# Antibody Fv mutants against a transposase helix-turn-helix domain

The target was a transposase putative helix-turn-helix domain-containing protein from Oscillatoriophycideae.

Target sequence: MEKAYSFRFYPTPKQESLLRRTLGCVRLVYNKALHERTQAWYKKQERVGYAQTSSMLTEWKKQEELDFLNEVSCVPLQQGLRHLQTAFTISALLGSV

Starting Fv, numbered sequentially along each chain: VH: EVQLQESGPSLVKPSQTLSLTCSVTGDSATIAPLNWIRKFPGNKLEYMGYISRRGRALYSPSLKSRISITRDTSKNQHYLQLNSVTSEDTATYYCASALFGYSLAFHYWGQGTTLTVSS VL: DIVMTQSHKFMSTSVGHRVSITCKASQDISGYLAWYQQKPGQSPKLLIYWASERDTGVPDRFTGSGSGTDFTLTISNVQSEDLADYFCQQHRTTPYTFGGGTKLEIK

Here is the predicted structure of the unmutated complex.
């Protein structure tokens, strides 16, 4: 007989706060990078990829109004930018020749 | 849960300094930079400035010669000073903050404190 | 500074109707727009952030739309308690400027 064990994660108030803050920052970074990539393409016909958006994230973390991005892990922020790159790649393949 | 509460005098004479305090209670680690906003008698809102989580202030250009925003992290208090006030500084003053990380929109607002500049 | 313009200072409607309040930014703010409701004697209450995301507890009859420079707050099935001032605010860059407000009256 095979038994399956499940573990439930019950975040403490501090852990829940960190998860919510991290998710918010990922959303912010993703949407800000989406805007930059879209504007570069439609206004200047420039392709902006992951390397450029990753560099932009580094510069945003230096801006005083965005300094709070330094209070969460960089890993999920970078993963957001990789997800954005994948979305653009899929869109280009579906919509272009 | 986070709560913001403004306090200070309700009346200040022209040419004096307006001084207000914003007290933060609850989970202060979950709020973004603390911002100051005022509402004039004509229902117009004006953004005044903020203090970052590292303690650096940024001010609206129209006010930067007269305004000072500071804080005391040990008391969870933030302070607004506005020098050389005139009757045009009569307003309801708010402190406000965003939910950390989600956006820069202000989820948390104090109740506001009305300050009149009158001679 | 990014100037936020709400072209109508006053709007009037009736219970059950639909109303749309507009806001225009002087430059591109992407989706960094918030809408606030302020009822008489109260502090502003966040309704919408990121142009279209409702804050927790906000009824689904409040919808935000737009991107770039042109934004709309639509209130469907207007209720008598929706009597308030409505403000837009850009939150892309400091100073986080507000629109001039729109007072909604319910007849």
């Amino acid at each position: 007989m095979e038994k399956a064990y499940s573990f439930r994660f019950y975040p403490t108030p501090k852990q829940e706060s960190l998860l919510r803050r991290t998710l918010g920052c990922v959303r912010l970074v993703y949407n800000k990078a989406l805007h930059e990539r879209t504007q570069a393409w439609y206004k200047k016909q420039e392709r902006v990829g992951y390397a450029q958006t990753s560099s932009m994230l580094t510069e945003w973390k230096k801006q005083e109004e965005l300094d709070f991005l330094n209070e969460v892990s960089c890993v999920p922020l970078q993963q957001g930018l990789r997800h954005l790159q994948t979305a653009f790649t899929i869109s280009a393949l579906l919509g272009s020749v | 849960e986070v709560q913001l509460q403004e306090s200070g005098p309700s009346l200040v004479k022209p040419s004096q300094t307006l001084s207000l305090t914003c007290s933060v209670t609850g989970d202060s680690a979950t709020i973004a930079p603390l911002n100051w906003i005022r509402k004039f008698p004509g229902n117009k809102l004006e953004y005044m400035g903020y203090i970052s989580r590292r303690g650096r202030a940024l001010y609206s250009p129209s006010l930067k010669s007269r305004i000072s925003i500071t804080r005391d992290t040990s008391k969870n208090q933030h302070y607004l000073q506005l020098n050389s006030v005139t009757s045009e500084d009569t307003a309801t003053y708010y402190c406000a903050s965003a939910l950390f990380g989600y956006s820069l929109a202000f989820h948390y607002w104090g109740q506001g404190t009305t300050l009149t500049v009158s001679s | 500074d990014i100037v936020m313009t709400q072209s109508h200072k006053f709007m009037s409607t009736s219970v059950g109707h639909r109303v749309s309040i507009t806001c225009k930014a002087s430059q591109d703010i992407s989706g960094y727009l918030a809408w606030y409701q302020q009822k008489p004697g109260q502090s502003p209450k966040l309704l919408i952030y990121w142009a279209s995301e409702r804050d927790t507890g906000v009824p689904d009859r409040f919808t935000g739309s737009g991107s770039g420079t042109d934004f709309t707050l639509t209130i469907s099935n207007v209720q008598s308690e929706d009597l308030a001032d409505y403000f837009c605010q850009q939150h892309r860059t400091t100073p986080y400027t507000f629109g001039g407000g729109t007072k909604l009256e319910i007849k």

All structures and changes in binding described here were computed, and none was measured.

## 1. Heavy 102 and 104

With isoleucine in place of heavy Tyr102 and tryptophan in place of heavy Leu104, predicted binding was weaker. In the parent, the starting Fv, these CDR-H3 residues lay against target Gly24 and Phe68, respectively. The mutant could not be placed reliably, so crowding by the larger tryptophan remained only a possibility.

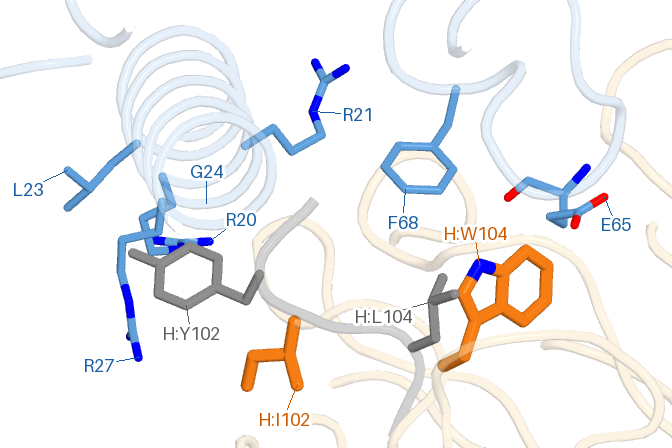
Heavy Ile102 and Trp104 are overlaid on the parent's pose near target Gly24, Arg27 and Phe68, with old side chains gray, new ones orange and target residues blue. Here and below, any dashes link polar atoms that lie close in one sampled model; only those that persist from model to model count as bonds in the text.

## 2. Heavy 101 and light 93

Valine in place of heavy Gly101, with leucine in place of light Thr93, was computed to be unfavorable. The glycine had formed a main-chain hydrogen bond with target Cys25, and the threonine had bonded to target Glu65. No dependable pose emerged, but valine may have hindered the close backbone approach that glycine allows, and leucine lacks threonine's hydroxyl.

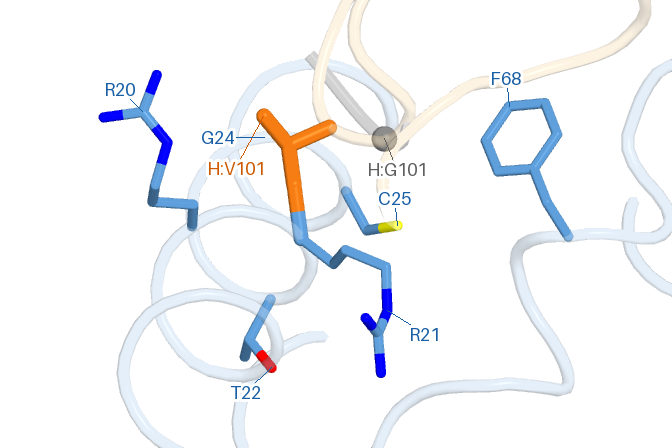
Valine in place of heavy Gly101 is shown with target Arg21, Gly24 and Cys25.

## 3. Heavy 58 and light 93

Tyrosine in place of heavy Leu58 and arginine in place of light Thr93 gave stronger predicted binding. Neither new side chain touched the target consistently, and the threonine's bond to target Glu65 was gone. Elsewhere, heavy Pro33 and Arg53 gained packing on target Phe68, and heavy Tyr50 on Glu65, while heavy Leu104 left Phe68. The benefit may have been indirect, or arginine may have suited the acidic surroundings. This mutant became the parent.

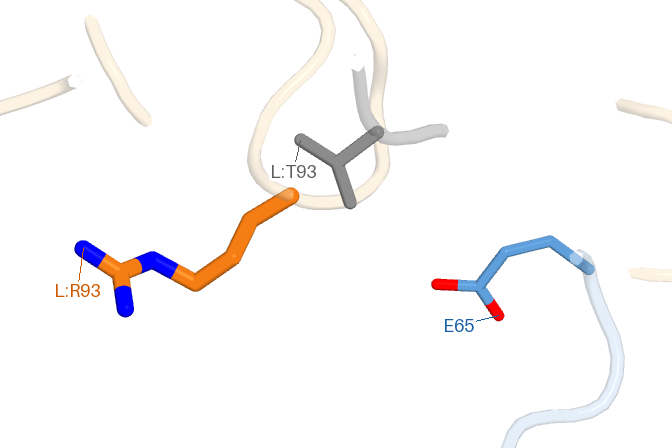
Arginine in place of light Thr93 is shown with target Glu65.

## 4. Heavy 33 and 100

Predicted binding weakened with tyrosine in place of both heavy Pro33 and heavy Phe100. Tyr33 kept the proline's packing on target Glu65 and Phe68 and bonded to the backbone of Glu64 and Glu65. Tyr100 bonded to target Glu71 but left Cys25. Meanwhile, heavy Tyr50 lost its hold on target Glu65, and heavy Ser52 its bond to Glu64, suggesting that the new interactions displaced useful ones in CDR-H2.

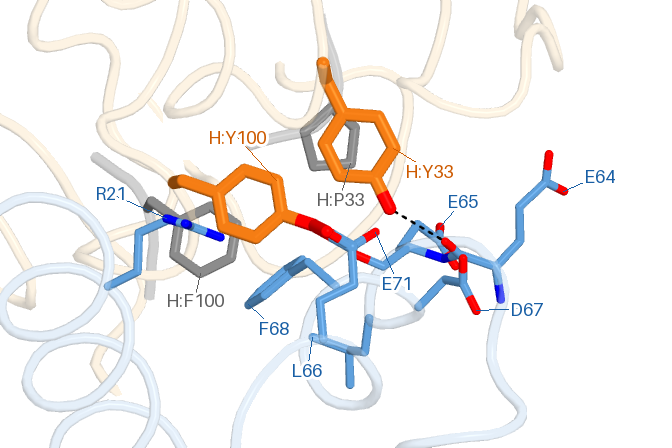
Heavy Tyr33 and Tyr100 are shown with target Arg21, Glu64, Glu65, Phe68 and Glu71.

## 5. Heavy 100 and light 94

Tyrosine in place of heavy Phe100, now with leucine in place of light Thr94, was computed to be unfavorable. Tyr100 retained packing on target Arg21, Cys25 and Phe68 and bonded to Glu71. Unlike the threonine, Leu94 reached target Glu64 and Glu65, setting a nonpolar group against acidic residues. Heavy Ser52 again lost its bond to Glu64, which may have outweighed the gains.

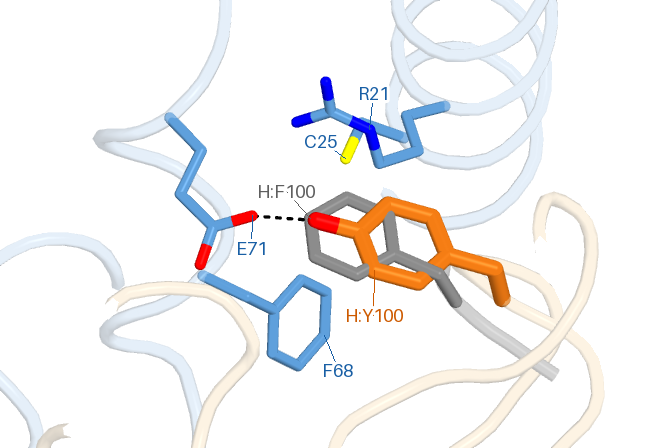
Tyrosine in place of heavy Phe100 is shown with target Arg21, Cys25, Phe68 and Glu71.

## 6. Heavy 100 and light 28

Glutamine in place of heavy Phe100 and glutamate in place of light Asp28 left predicted binding essentially unchanged. Gln100 traded the ring's packing for a bond to the backbone of target Arg21 and contact with Gly24. Glu28 lost the aspartate's bond to target Gln39. Gains elsewhere, including a salt bridge from heavy Asp27 to target Arg20, may have balanced the losses. The parent was retained.

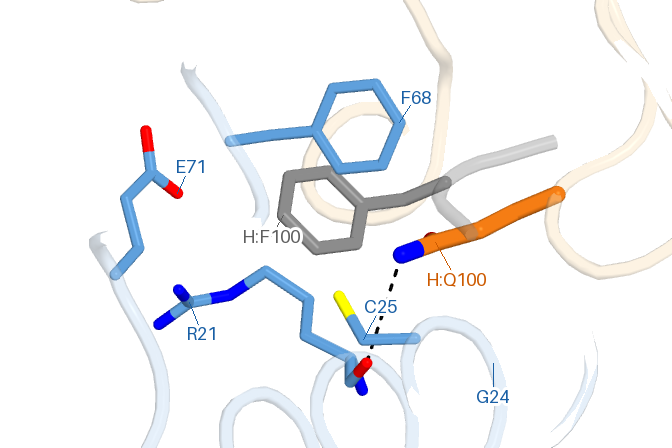
Glutamine in place of heavy Phe100 is shown with target Arg21, Gly24, Cys25 and Phe68.

## 7. Light 31 and 96

With valine in place of light Gly31 and methionine in place of light Tyr96, predicted binding was much weaker. The original residues had only grazed target His35 and Glu65, respectively, and the mutant's pose was uncertain. Such slight contacts did not explain the result, although either residue might have supported the shape of its loop.

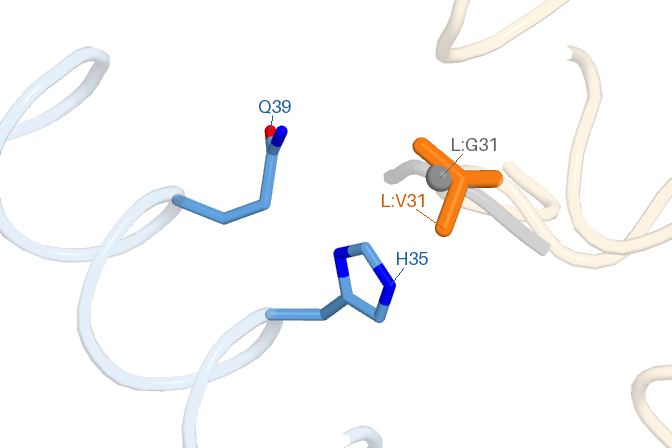
Valine in place of light Gly31 is shown with target His35 and Gln39.

## 8. Heavy 100 and light 30

Tyrosine in place of heavy Phe100, together with asparagine in place of light Ser30, was computed to be favorable. Tyr100 added target Gly24 to the ring's existing contacts. Asn30 preserved the serine's packing on target Gln39 and formed hydrogen bonds to Glu36, Lys43 and, through the backbone, His35. An amide both donates and accepts hydrogen bonds, plausibly suiting this mixed-charge helix face, though its contribution was not isolated. Both mutations passed into the new parent.

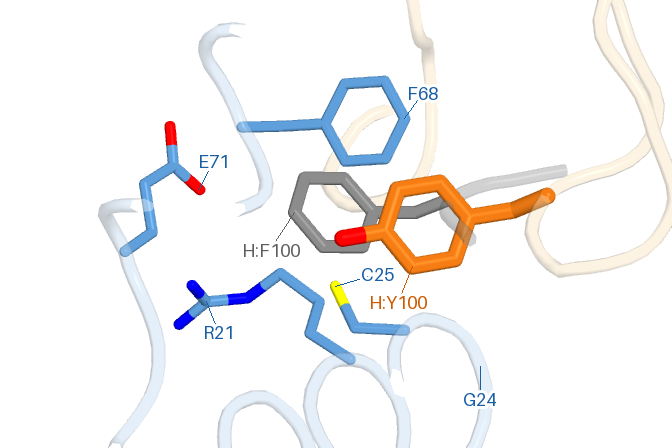
Tyrosine in place of heavy Phe100 is shown with target Arg21, Gly24, Cys25 and Phe68.

## 9. Heavy 30 and light 94

Isoleucine in place of heavy Thr30 and leucine in place of light Thr94 weakened predicted binding. Ile30 rested on target Arg20, which the threonine had merely brushed, and Leu94 made new contact with target Glu65. However, heavy Tyr50 and Ser52 lost their hydrogen bonds to Glu65 and Glu64. Nonpolar contact appeared to be a poor exchange for bonding to this acidic loop.

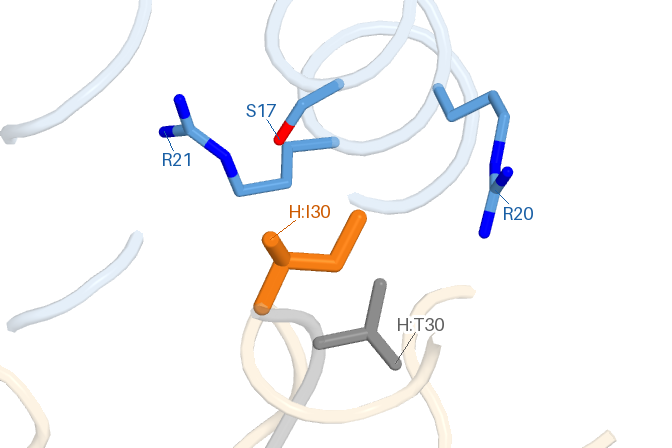
Isoleucine in place of heavy Thr30 is shown with target Ser17, Arg20 and Arg21.

## 10. Heavy 33 and light 94

Much weaker binding was predicted for tyrosine in place of heavy Pro33 combined with leucine in place of light Thr94. Tyr33 kept the proline's packing and bonded to the target backbone from Glu64 to Asp67, while Leu94 again met target Glu65. Heavy Tyr50 and Ser52 lost the same bonds as in the preceding mutant. The larger side chains may have competed with CDR-H2 for the loop.

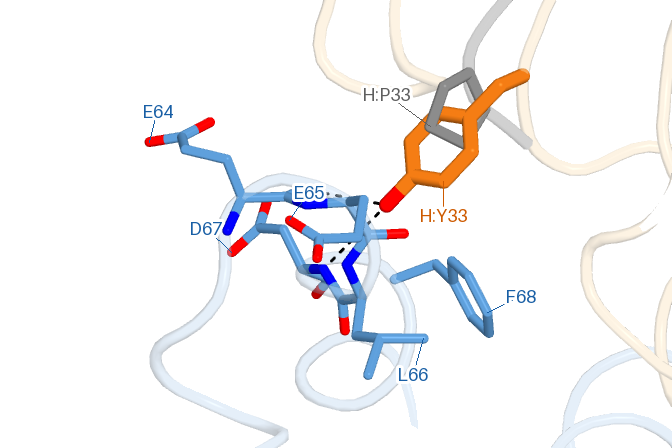
Tyrosine in place of heavy Pro33 is shown with target Glu64 through Phe68.

## 11. Heavy 54 and light 50

Histidine in place of heavy Arg54, with lysine in place of light Trp50, was computed to be highly unfavorable. The arginine had formed a salt bridge with target Glu64, and the tryptophan had covered target Leu28, Asn31, Lys32 and His35. No reliable pose was obtained. Shorter, mostly neutral histidine would probably forfeit the salt bridge, while lysine would replace a broad ring with positive charge near target Lys32.

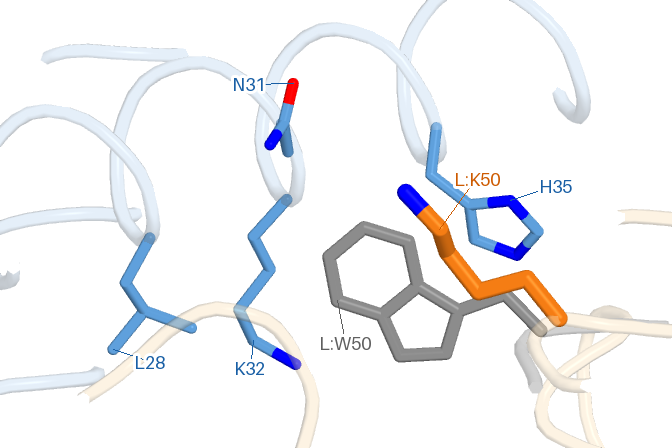
Lysine in place of light Trp50 is shown with target Leu28, Asn31, Lys32 and His35.

## 12. Heavy 29 and 100

Predicted binding was stronger with glycine in place of heavy Ala29 and phenylalanine in place of heavy Tyr100. The restored phenylalanine kept the tyrosine's packing and added a backbone hydrogen bond to target Arg27. Gly29 gave up faint contacts with target Ser17 and Arg21, but nearby heavy Ile31 settled onto Arg21 and Phe68, perhaps because glycine let CDR-H1 adjust. This mutant became the parent.

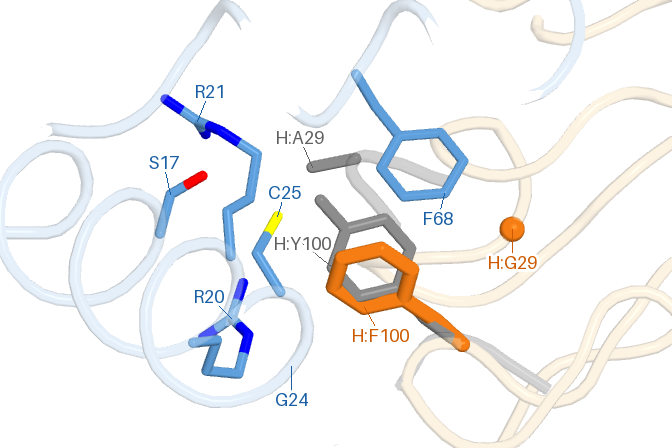
Heavy Gly29 and Phe100 are shown with target Ser17, Arg21, Gly24, Cys25 and Phe68.

## 13. Heavy 52 and light 96

Aspartate in place of heavy Ser52 and glutamate in place of light Tyr96 made predicted binding far weaker. The serine had bonded to target Glu64 and Asp67, and the tyrosine to Glu65. Asp52 made no lasting contact, and Glu96 sat close to the like charge of Glu65. Replacing hydroxyl donors with carboxylates probably repelled the acidic loop.

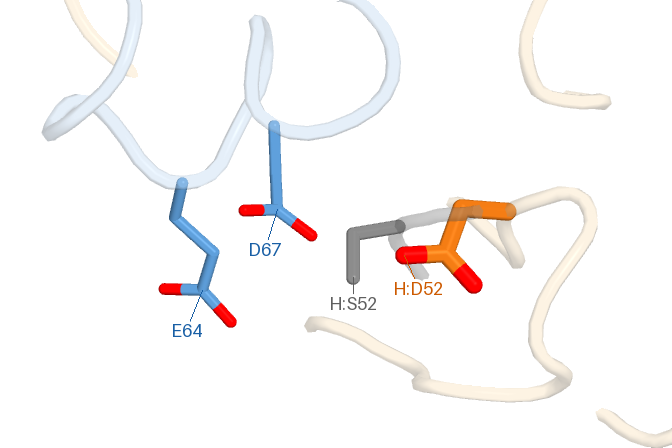
Aspartate in place of heavy Ser52 is shown with target Glu64 and Asp67.

## 14. Heavy 102 and light 96

For threonine in place of heavy Tyr102 and phenylalanine in place of light Tyr96, predicted binding was considerably weaker. Thr102 lost the ring's packing on target Arg27 and only skimmed Leu28 and Asn31. Phe96 touched target Glu65 but lacked the hydroxyl that had bonded to it. Heavy Ser52 and Arg54 also lost their bonds to target Glu64, suggesting a wider loosening.

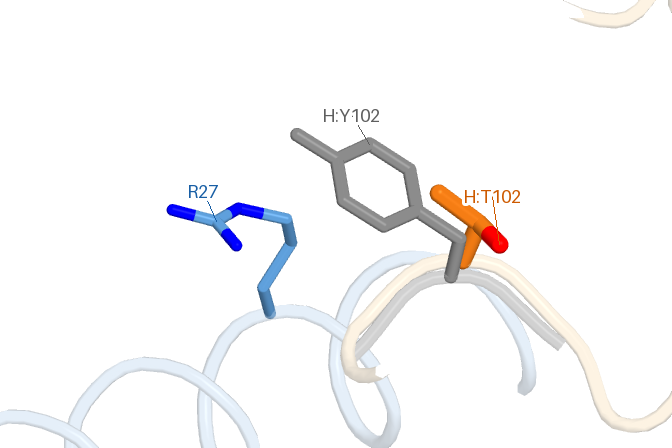
Threonine in place of heavy Tyr102 is shown with target Arg27.

## 15. Heavy 50 and 103

Arginine in place of heavy Tyr50, with glutamate in place of heavy Ser103, was computed to be strongly unfavorable. Arg50 formed a salt bridge with target Glu65 but lost the tyrosine's packing on Glu64. Whereas the serine had scarcely reached target Leu28, Glu103 lay against Leu28 and Leu66 and paired with Lys32. Charge beside these leucines may have been costly, as may the lost packing of heavy Ile31 and Pro33.

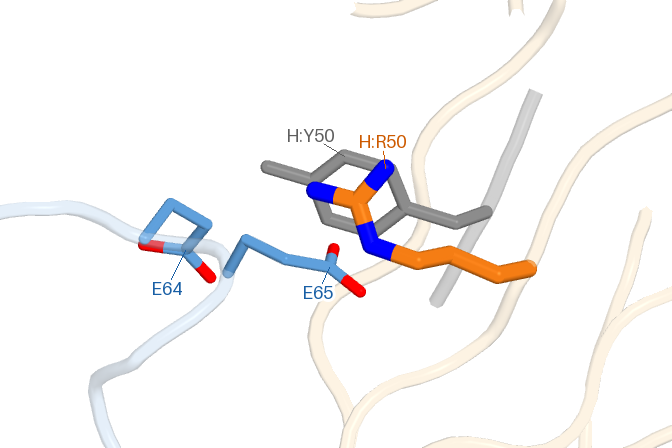
Arginine in place of heavy Tyr50 is shown with target Glu64 and Glu65.

## 16. Heavy 104 and light 30

With proline in place of heavy Leu104 and serine in place of light Asn30, predicted binding fell sharply. The leucine had nestled against target Glu65, Leu66 and Phe68, and the asparagine had bonded to His35, Glu36 and Lys43. The mutant had no trustworthy pose, but proline could have distorted CDR-H3, and serine was probably too short to reproduce the amide's bonds.

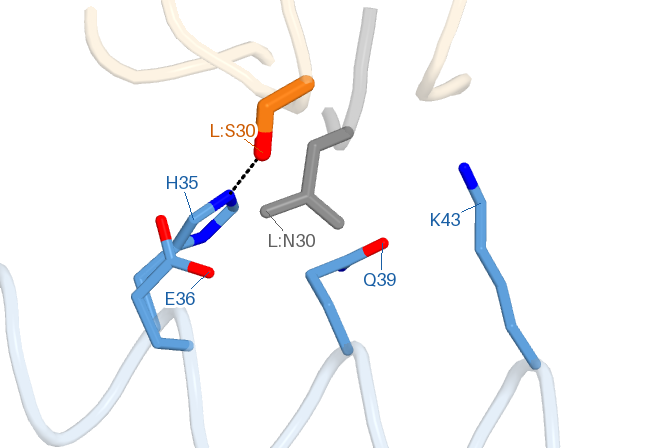
Serine in place of light Asn30 is shown with target His35, Glu36, Gln39 and Lys43.

## The best design and the target's preferences

Mutant 12 was the best overall, with far stronger predicted binding than the starting Fv and a moderately confident interface. It carried heavy Gly29 and Tyr58 and light Asn30 and Arg93.

Final sequence: VH: EVQLQESGPSLVKPSQTLSLTCSVTGDSGTIAPLNWIRKFPGNKLEYMGYISRRGRAYYSPSLKSRISITRDTSKNQHYLQLNSVTSEDTATYYCASALFGYSLAFHYWGQGTTLTVSS VL: DIVMTQSHKFMSTSVGHRVSITCKASQDINGYLAWYQQKPGQSPKLLIYWASERDTGVPDRFTGSGSGTDFTLTISNVQSEDLADYFCQQHRRTPYTFGGGTKLEIK

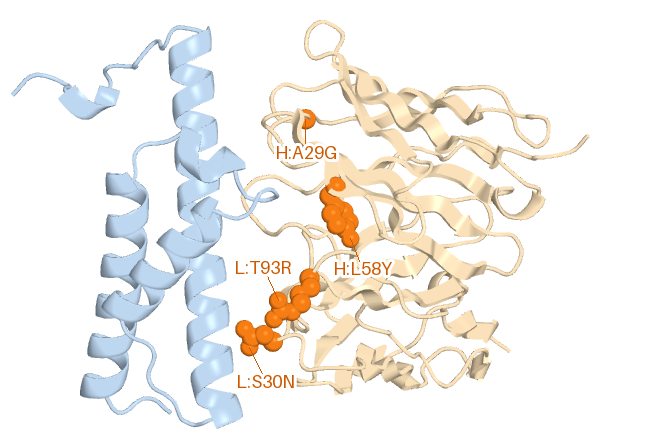
The final complex is shown with the target pale blue, the binder pale orange and the side chains that differ from the start as orange spheres.

Because mutations came in pairs, individual preferences remained inferences. At the target's acidic Glu64, Glu65 and Asp67, the predictions favored hydroxyl groups at heavy Ser52 and light Tyr96, a ring at heavy Tyr50 and positive charge at heavy Arg54. Around target Phe68, they favored nonpolar packing from heavy Ile31, Phe100 and Leu104, although position 100 also tolerated tyrosine or glutamine in some pairings. Along the target helix, they favored backbone access at heavy Gly101, aromatic rings at heavy Tyr102 and light Trp50, and an amide at light Asn30 facing Glu36 and Lys43.

The predictions disfavored carboxylates facing the acidic loop, tyrosine at heavy 33, leucine at light 94 and replacement of light Tyr96. New hydrogen bonds or salt bridges were often insufficient when existing contacts with that loop were lost.